Nanobody variants against a predicted proline hydroxylase from Neisseria

A phenylalanine set in a loop of glutamates and aspartates is the most distinctive residue of this site on a predicted proline hydroxylase from Neisseria. The site also takes in other loops and several strands, and the binder is a nanobody (VHH). Nothing here has been measured: all structures and effects on binding are computed predictions.

Target sequence, possibly one domain of the protein: MKINTNNIQCNKIPFPHAFSKNFLDGQQAKDILEWLEIAPWHLTVTDFYSQYEFLLDIQNVPKNLQFLISDETKQRLKNLMENLFSCRLKDTVEIVAHRLLDNQIIKIHNDYIEEADFEAESHRLLIQLNHGWSADNGGYLMIFNSKNPQDIANIILPEHRSMFAFEISKESHHAVSKIYSGCRYTLIFNFYRII

Starting nanobody: EVQLVESGGGLVQPGGSLTLSCAASGSGNRFRIMAWYRQAPGKKRELVAGIRASGLTKYMDSVKGRFTISRDNAKNSVYLQMNSLRAEDTAVYYCAARSLSTYKLSEENFYWGQGTLVTVSS

Here is the predicted structure of the unmutated complex.
């Protein structure tokens, strides 16, 4: 994976997160987006959101894009996340694709799991694949100071090739605003803290 | 539409072995987590072992070193190899699968099999 790490903006408030424009290589982003437009999407509906998603694996990723699930890519992104958040992460990386369509939203949540039978994800890195996305499309990543959806800390346009990464905690309140037009695609890399 | 079907349960002597299998049907999508739970008479259902699509595993303490969970992502199937079985392993074993939702676990995002009985007795 070809990435640019020179212009990553890091913040600790309201929770640890990082943002970068032009993070993913332009040609790789183009190739990934072309695949996502024909990918095997599955609709998931819950009380909090409705979106299309699938897990990336060797069976569903085209041969020319299998660098996405390679150990080299996973290790490189793990090392980046360890540096951004001053933490130690397991080698395990799980990769999910998301698609949001017109009128879909993701309500405010924090992704934090207090009582689970399984180890919870501790960190996420998101790559946006939204060629030509503008303010008129909606679908902003919204960051909140609290669980109150009126307590907005920041609003981030899901620009093509951009990256957003964060530490999952009780304070990591975020949402995706309503989509007014277009298909909003995101690749999500999930990481696990070493305790 | 999604159905989980367990097989491989039965009667076995202490120290014996069984392999449980669970196949998912009705979905082309991968499950984020596949797991085995068990429930003995009069007890709460408890996690025995779980495995993520990545291969990351978890075991309850009393089965570590005796049980091995594995999955075949292409078949949406999960297996539990149970060795050195003990009387306290007697229970109905349930296959479970969590959807791709990353928000939190809920009954809407979690599928259950009907269960398979394992009896460890001489």
């Amino acid at each position: 994976m070809k990435i640019n790490t020179n212009n990553i903006q890091c913040n600790k408030i309201p929770f640890p997160h990082a943002f970068s424009k032009n993070f993913l290589d332009g040609q790789q982003a183009k190739d990934i987006l072309e695949w996502l437009e024909i990918a095997p999407w599955h609709l998931t509906v819950t009380d909090f959101y409705s979106q299309y998603e699938f897990l990336l694996d060797i069976q569903n990723v085209p041969k020319n894009l299998q660098f996405l699930i390679s150990d080299e890519t996973k290790q490189r992104l793990k090392n980046l996340m360890e540096n951004l958040f001053s933490c130690r992460l397991k080698d395990t990386v799980e990769i999910v694709a998301h698609r949001l369509l017109d009128n879909q939203i993701i309500k405010i949540h924090n992704d934090y799991i207090e009582e689970a039978d399984f180890e919870a994800e501790s960190h996420r890195l998101l790559i946006q694949l939204n060629h030509g996305w503008s303010a008129d499309n909606g679908g902003y990543l919204m960051i909140f100071n609290s669980k109150n959806p009126q307590d907005i800390a920041n609003i981030i346009l899901p620009e093509h090739r951009s990256m957003f990464a964060f530490e999952i905690s009780k304070e990591s309140h975020h949402a995706v605003s309503k989509i007014y037009s277009g298909c909003r695609y995101t690749l999500i890399f999930n990481f696990y803290r070493i305790i | 539409e999604v159905q989980l079907v367990e097989s491989g349960g039965g009667l076995v002597q202490p120290g014996g072995s069984l392999t449980l299998s669970c196949a998912a049907s009705g979905s082309g999508n991968r499950f984020r987590i596949m797991a085995w739970y068990r429930q003995a008479p009069g007890k709460k259902r408890e996690l025995v072992a779980g495995i993520r699509a990545s291969g990351l595993t978890k075991y309850m303490d009393s089965v570590k070193g005796r049980f091995t969970i594995s999955r075949d992502n292409a078949k949406n199937s999960v297996y539990l190899q149970m060795n050195s079985l003990r009387a306290e392993d007697t229970a109905v074993y349930y296959c479970a699968a969590r959807s791709l939702s990353t928000y939190k676990l809920s009954e809407e995002n979690f599928y259950w099999g009907q269960g398979t009985l394992v009896t460890v007795s001489s």

At the start, binder Ile33, Ala35, Leu47 and Lys58 surround that phenylalanine, target Phe118, while binder Tyr37 hydrogen bonds to target Asp117. Binder Arg30, Arg32 and Arg52 form salt bridges with target Asp57, Glu121 and Glu94, respectively. Each variant is made from the best design so far, called the parent, and compared with it.

The K58F, E108F variant may well bind the target far less tightly than the parent, by prediction. In the parent, binder Lys58 in CDR2 hydrogen bonds to the backbone of target Asp117 and lies against Phe118, while binder Glu108 in CDR3 has no lasting contact. The variant cannot be placed reliably on the target. Losing a positive charge beside an acidic loop is a plausible cause, but neither replacement is tested separately.

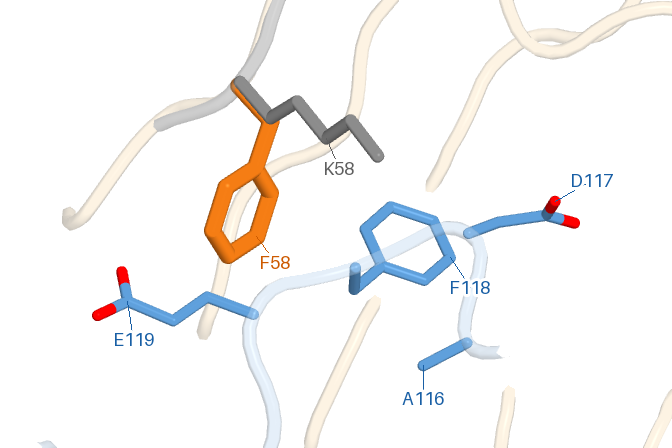
K58F beside target Asp117, Phe118 and Glu119, with the old side chain gray, the new one orange and target residues blue. Each close-up shows one of several predicted models, with close polar atoms joined by dashes; only those that persist from model to model count as bonds in the text.

G28N and T102W, when placed in the parent, leave predicted binding about where it was. Binder position 28 in CDR1 only grazes target His42 with either residue. In CDR3, Trp102 keeps the threonine's contact with target Arg124 and adds Ile113, but binder Lys58 comes off target Phe118. Gain and loss may cancel, and the parent stays.

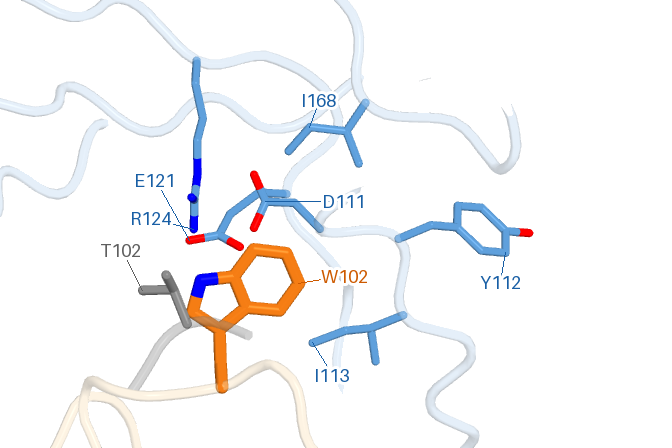
T102W among target Asp111, Ile113, Glu121 and Arg124.

Bearing L56N and L100Y, the binder is expected to bind with much the same strength. Asn56 in CDR2 hydrogen bonds to target Thr92, which the leucine hardly reaches. Tyr100 in CDR3 gains a hydrogen bond to the backbone of target Glu53 but gives up the leucine's packing against target Phe54 and Leu55. This looks like an even trade of nonpolar contact for polar bonds, and neither replacement is kept.

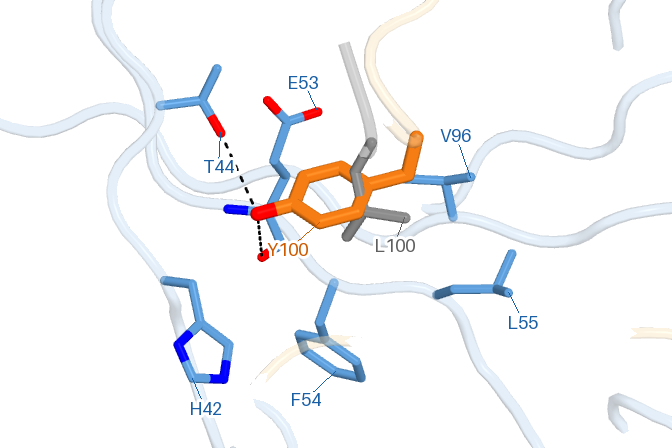
L100Y beside target Glu53, Phe54, Leu55 and Val96.

The modelled N29Q, T102E variant may well bind about as tightly as the parent. Gln29 in CDR1 rests on target His42, as the asparagine does. Binder Glu102 might seem a partner for target Arg124, yet it loses that contact and only brushes target Tyr49. The threonine's packing apparently contributes little, and the parent stands.

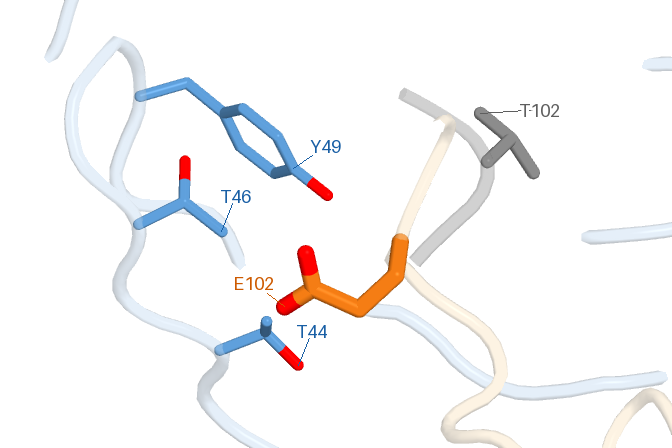
T102E near target Thr44, Thr46 and Tyr49, with the old binder laid onto the new pose.

N29L, R30S and K104I, placed together in the parent, leave computed binding essentially unchanged. Leu29 scarcely reaches target His42, and binder position 104 has no stable partner before or after. The short Ser30 loses the salt bridge to target Asp57 and most contact with Leu55, and binder Lys58 again leaves target Phe118. The replacements are not kept, but they suggest that this salt bridge is dispensable.

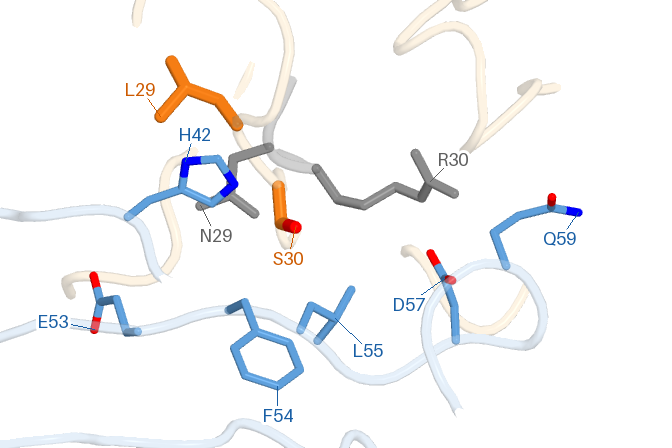
R30S and N29L beside target His42, Phe54, Leu55 and Asp57.

With N29M, I33V and S101R, the binder is predicted to bind less strongly. Met29 and Val33 preserve their contacts with target His42 and Phe118, respectively. The larger change is in CDR3, where Ser101 hydrogen bonds to target Tyr49 and, through its backbone, to Glu53. Arg101 makes neither bond and only skims target Glu121. A long side chain may fit poorly here, though the other replacements could share the blame.

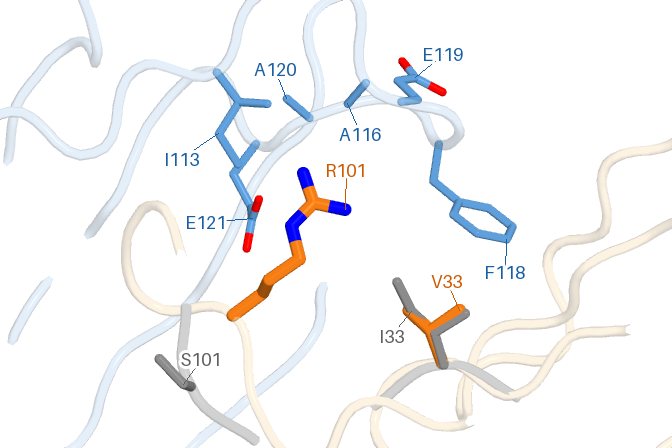
S101R and I33V near target Phe118 and Glu121, with the old binder laid onto the new pose.

Taken alone, N29F gives a variant predicted to bind about as tightly as the parent. The ring sits against target His42, as the asparagine does, while binder Lys58 loses its contact with target Phe118. Binder position 29 seems to accept varied side chains without rewarding them, and Asn29 stays.

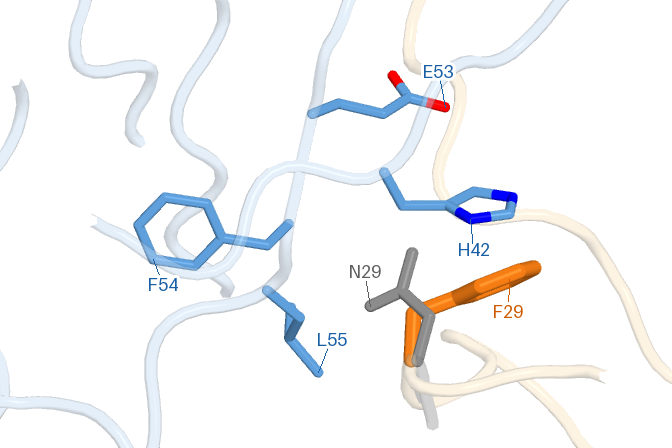
N29F beside target His42, Glu53, Phe54 and Leu55.

L100R, when placed in the parent, shifts predicted binding unfavorably. The arginine leaves the leucine's patch of target Glu53, Phe54 and Leu55 for Thr46, and the binder moves. Binder Tyr37 loses its packing against target Asp117, binder Ser101 loses its backbone bond to target Glu53, and binder Tyr103 trades target His109 for Ile113. Since tyrosine is tolerated, position 100 probably needs an uncharged, largely nonpolar side chain to stay on the strand.

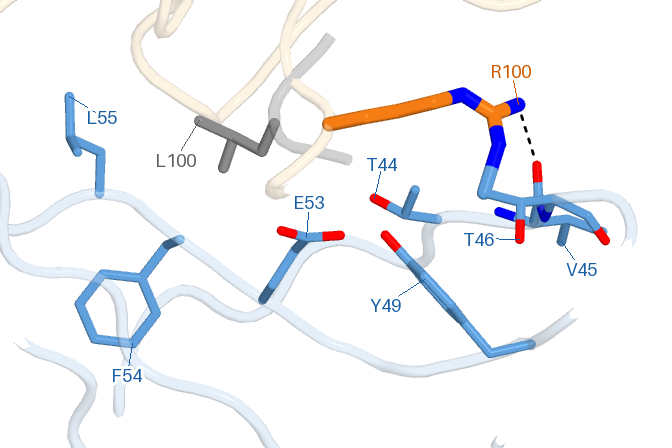
L100R with target Thr46, Glu53, Phe54 and Leu55.

Bearing N29F, R30Y and R52L, the binder is expected to bind less strongly. Arg52 in CDR2 forms a salt bridge with target Glu94 and hydrogen bonds to Tyr192 and the Glu119 backbone, whereas leucine only leans on Tyr192. Binder Tyr30 gives up the bridge to target Asp57, the pose changes, and binder Tyr37 loses packing against target Asp117. Because Phe29 and the loss of Arg30 are tolerated in earlier variants, R52L is the likeliest cause.

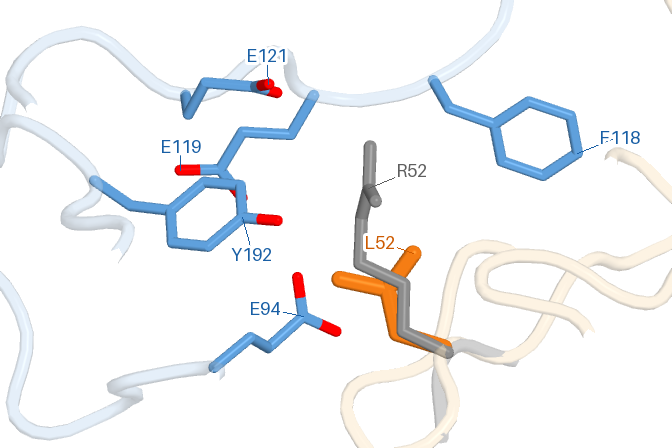
R52L beside target Glu94, Glu119 and Tyr192.

The L56S, Y103R variant may well bind more tightly than the parent, as modelled, and becomes the new parent. Its direct contacts do not explain why: Ser56 has no steady partner, and Arg103 exchanges the tyrosine's packing against target Tyr49 and His109 for a glancing contact with Thr46. The benefit may be indirect, since binder Arg98 gains a salt bridge to target Glu115 and binder Thr102 reaches target Ile113. Against that, binder Lys58 loses packing with target Asp117, and binder Ser101 its backbone bond to target Glu53.

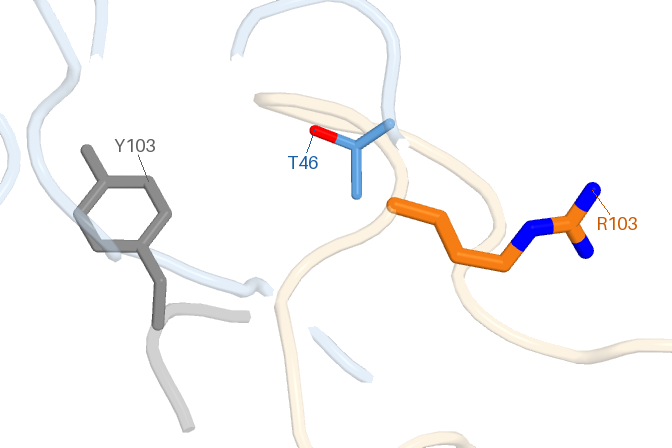
Y103R near target Thr46, with the old binder laid onto the new pose.

R30I, placed in this parent, shifts computed binding favorably and is carried forward. Binder Arg30 here offers only its salt bridge to target Asp57, while isoleucine packs against both Leu55 and Asp57. Binder Asn29 loses a contact with target Glu53. A compact, branched side chain may cover this surface better than a flexible arginine whose salt bridge competes with water.

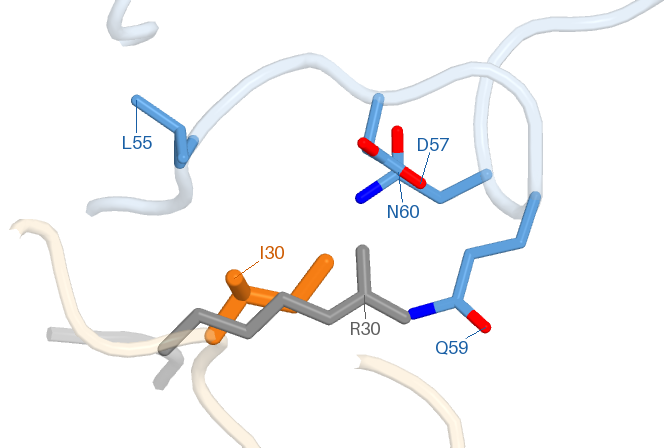
R30I beside target Leu55, Asp57, Gln59 and Asn60.

Carrying K58R and S101F, the binder is predicted to bind less strongly. Arg58 keeps the hydrogen bond to the backbone of target Asp117 but no longer lies against Phe118. Binder Phe101 touches target Tyr49 but cannot reproduce the serine's hydrogen bonds to Tyr49 and Glu53. Either loss could matter, although the result again fits a preference for a small polar residue at binder position 101.

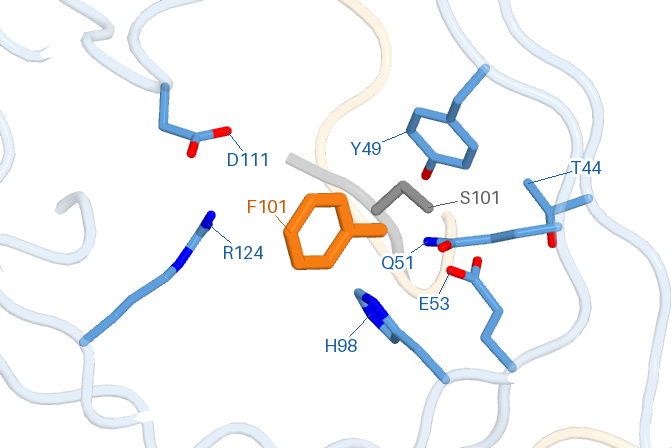
S101F among target Tyr49, Gln51 and Glu53.

The A35D, T102R variant may well bind far less tightly than the parent in the prediction. Asp35 nearly loses the alanine's contact with target Phe118. Binder Arg102 leaves target Ile113 and bridges to Glu121, close to the like charge of Arg124. The binder shifts, its Arg52 reaching target Phe118 and its Arg98 target Asp117, while its Ile30 loses target Leu55 and its Arg32 a bridge to target Glu94. A carboxylate facing an aromatic ring in an acidic loop is a likely liability, but the two effects are not separated.

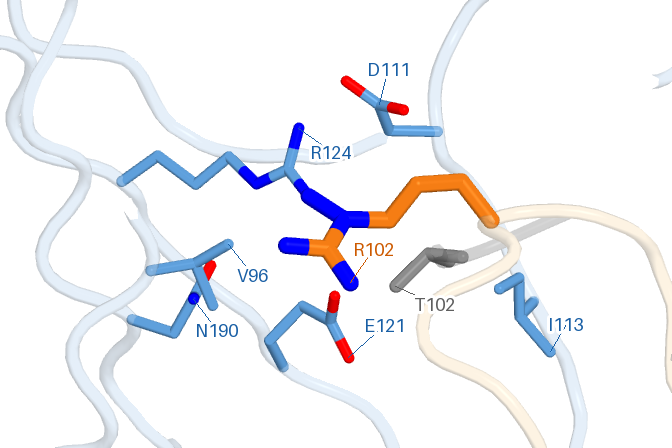
T102R among target Asp111, Ile113, Glu121 and Arg124.

S56L, T102D and E107Q, when placed in the parent, shift modelled binding unfavorably. Leu56 rests on target Thr92, and binder Gln107 just grazes target Asp117. Binder Asp102 exchanges contact with target Ile113 for a salt bridge to Arg124, but also comes close to Glu121. Repulsion between the two acids may outweigh the new bridge.

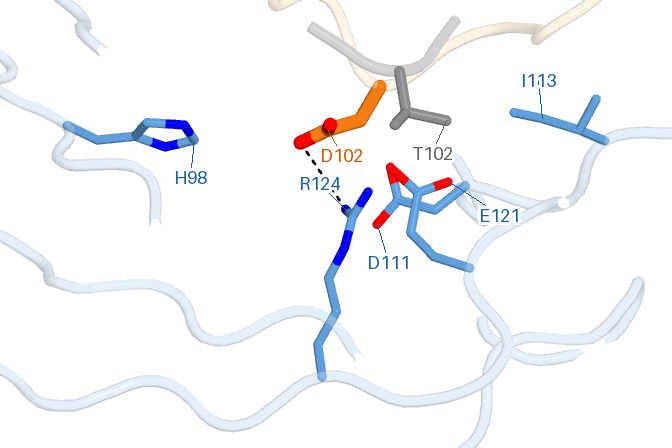
T102D among target Asp111, Ile113, Glu121 and Arg124.

Bearing S56L, T102R and L105Y, the binder is predicted to bind more strongly, and all three are kept. Arg102 gives up target Ile113 for salt bridges to both Asp111 and Glu121, plus hydrogen bonds to Tyr49 and the Asp111 backbone. These plausibly offset the nearby charge of target Arg124. Binder Tyr105 lies against target Glu114, where the leucine has no steady contact. Binder Leu56 hardly meets target Thr92, and binder Ile30 loses target Leu55. The credit cannot be divided, but arginine's fit here points to A35D as the trouble in the earlier pair.

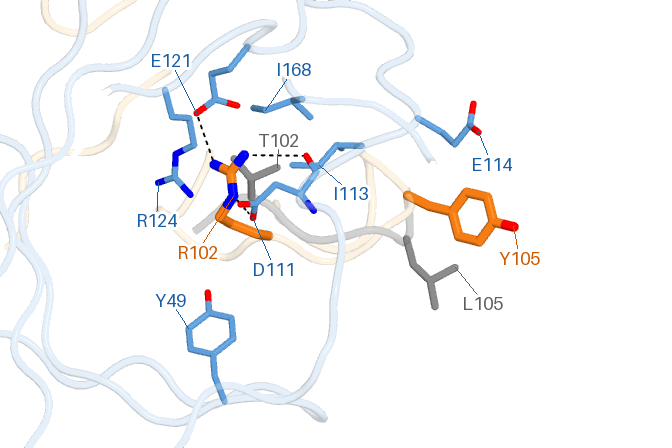
T102R and L105Y with target Tyr49, Asp111, Glu114, Glu121 and Arg124.

This variant is the best overall, with a confidently modelled interface and predicted binding far better than the start. It carries R30I, T102R, Y103R and L105Y, with position 56 back to leucine.

Final nanobody: EVQLVESGGGLVQPGGSLTLSCAASGSGNIFRIMAWYRQAPGKKRELVAGIRASGLTKYMDSVKGRFTISRDNAKNSVYLQMNSLRAEDTAVYYCAARSLSRRKYSEENFYWGQGTLVTVSS

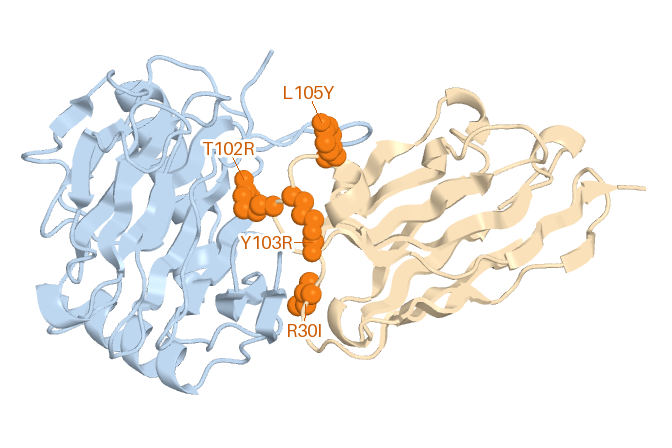
The whole final complex, with the target pale blue, the binder pale orange and the side chains that differ from the start as orange spheres.

The predictions favor a binder that encloses target Phe118 in nonpolar surface and meets the surrounding acids with positive charge. Binder Ile33, Ala35, Leu47, Phe110 and Lys58 form that enclosure, with Tyr37 and Lys58 hydrogen bonding to target Asp117. Arginines at binder positions 32, 52 and 102 engage target Glu94, Asp111 and Glu121 between them. Isoleucine at binder position 30 and leucine at 100 provide packing, while Tyr105 and the backbone on either side of it hold target Glu114. Binder Arg103 accompanies a predicted gain, though its own role is unclear.

The predictions disfavor arginine at binder position 100. Less certainly, because these replacements come with others, they also argue against an acid at 35, aspartate at 102, a bulky side chain at 101, and giving up Arg52 or Lys58.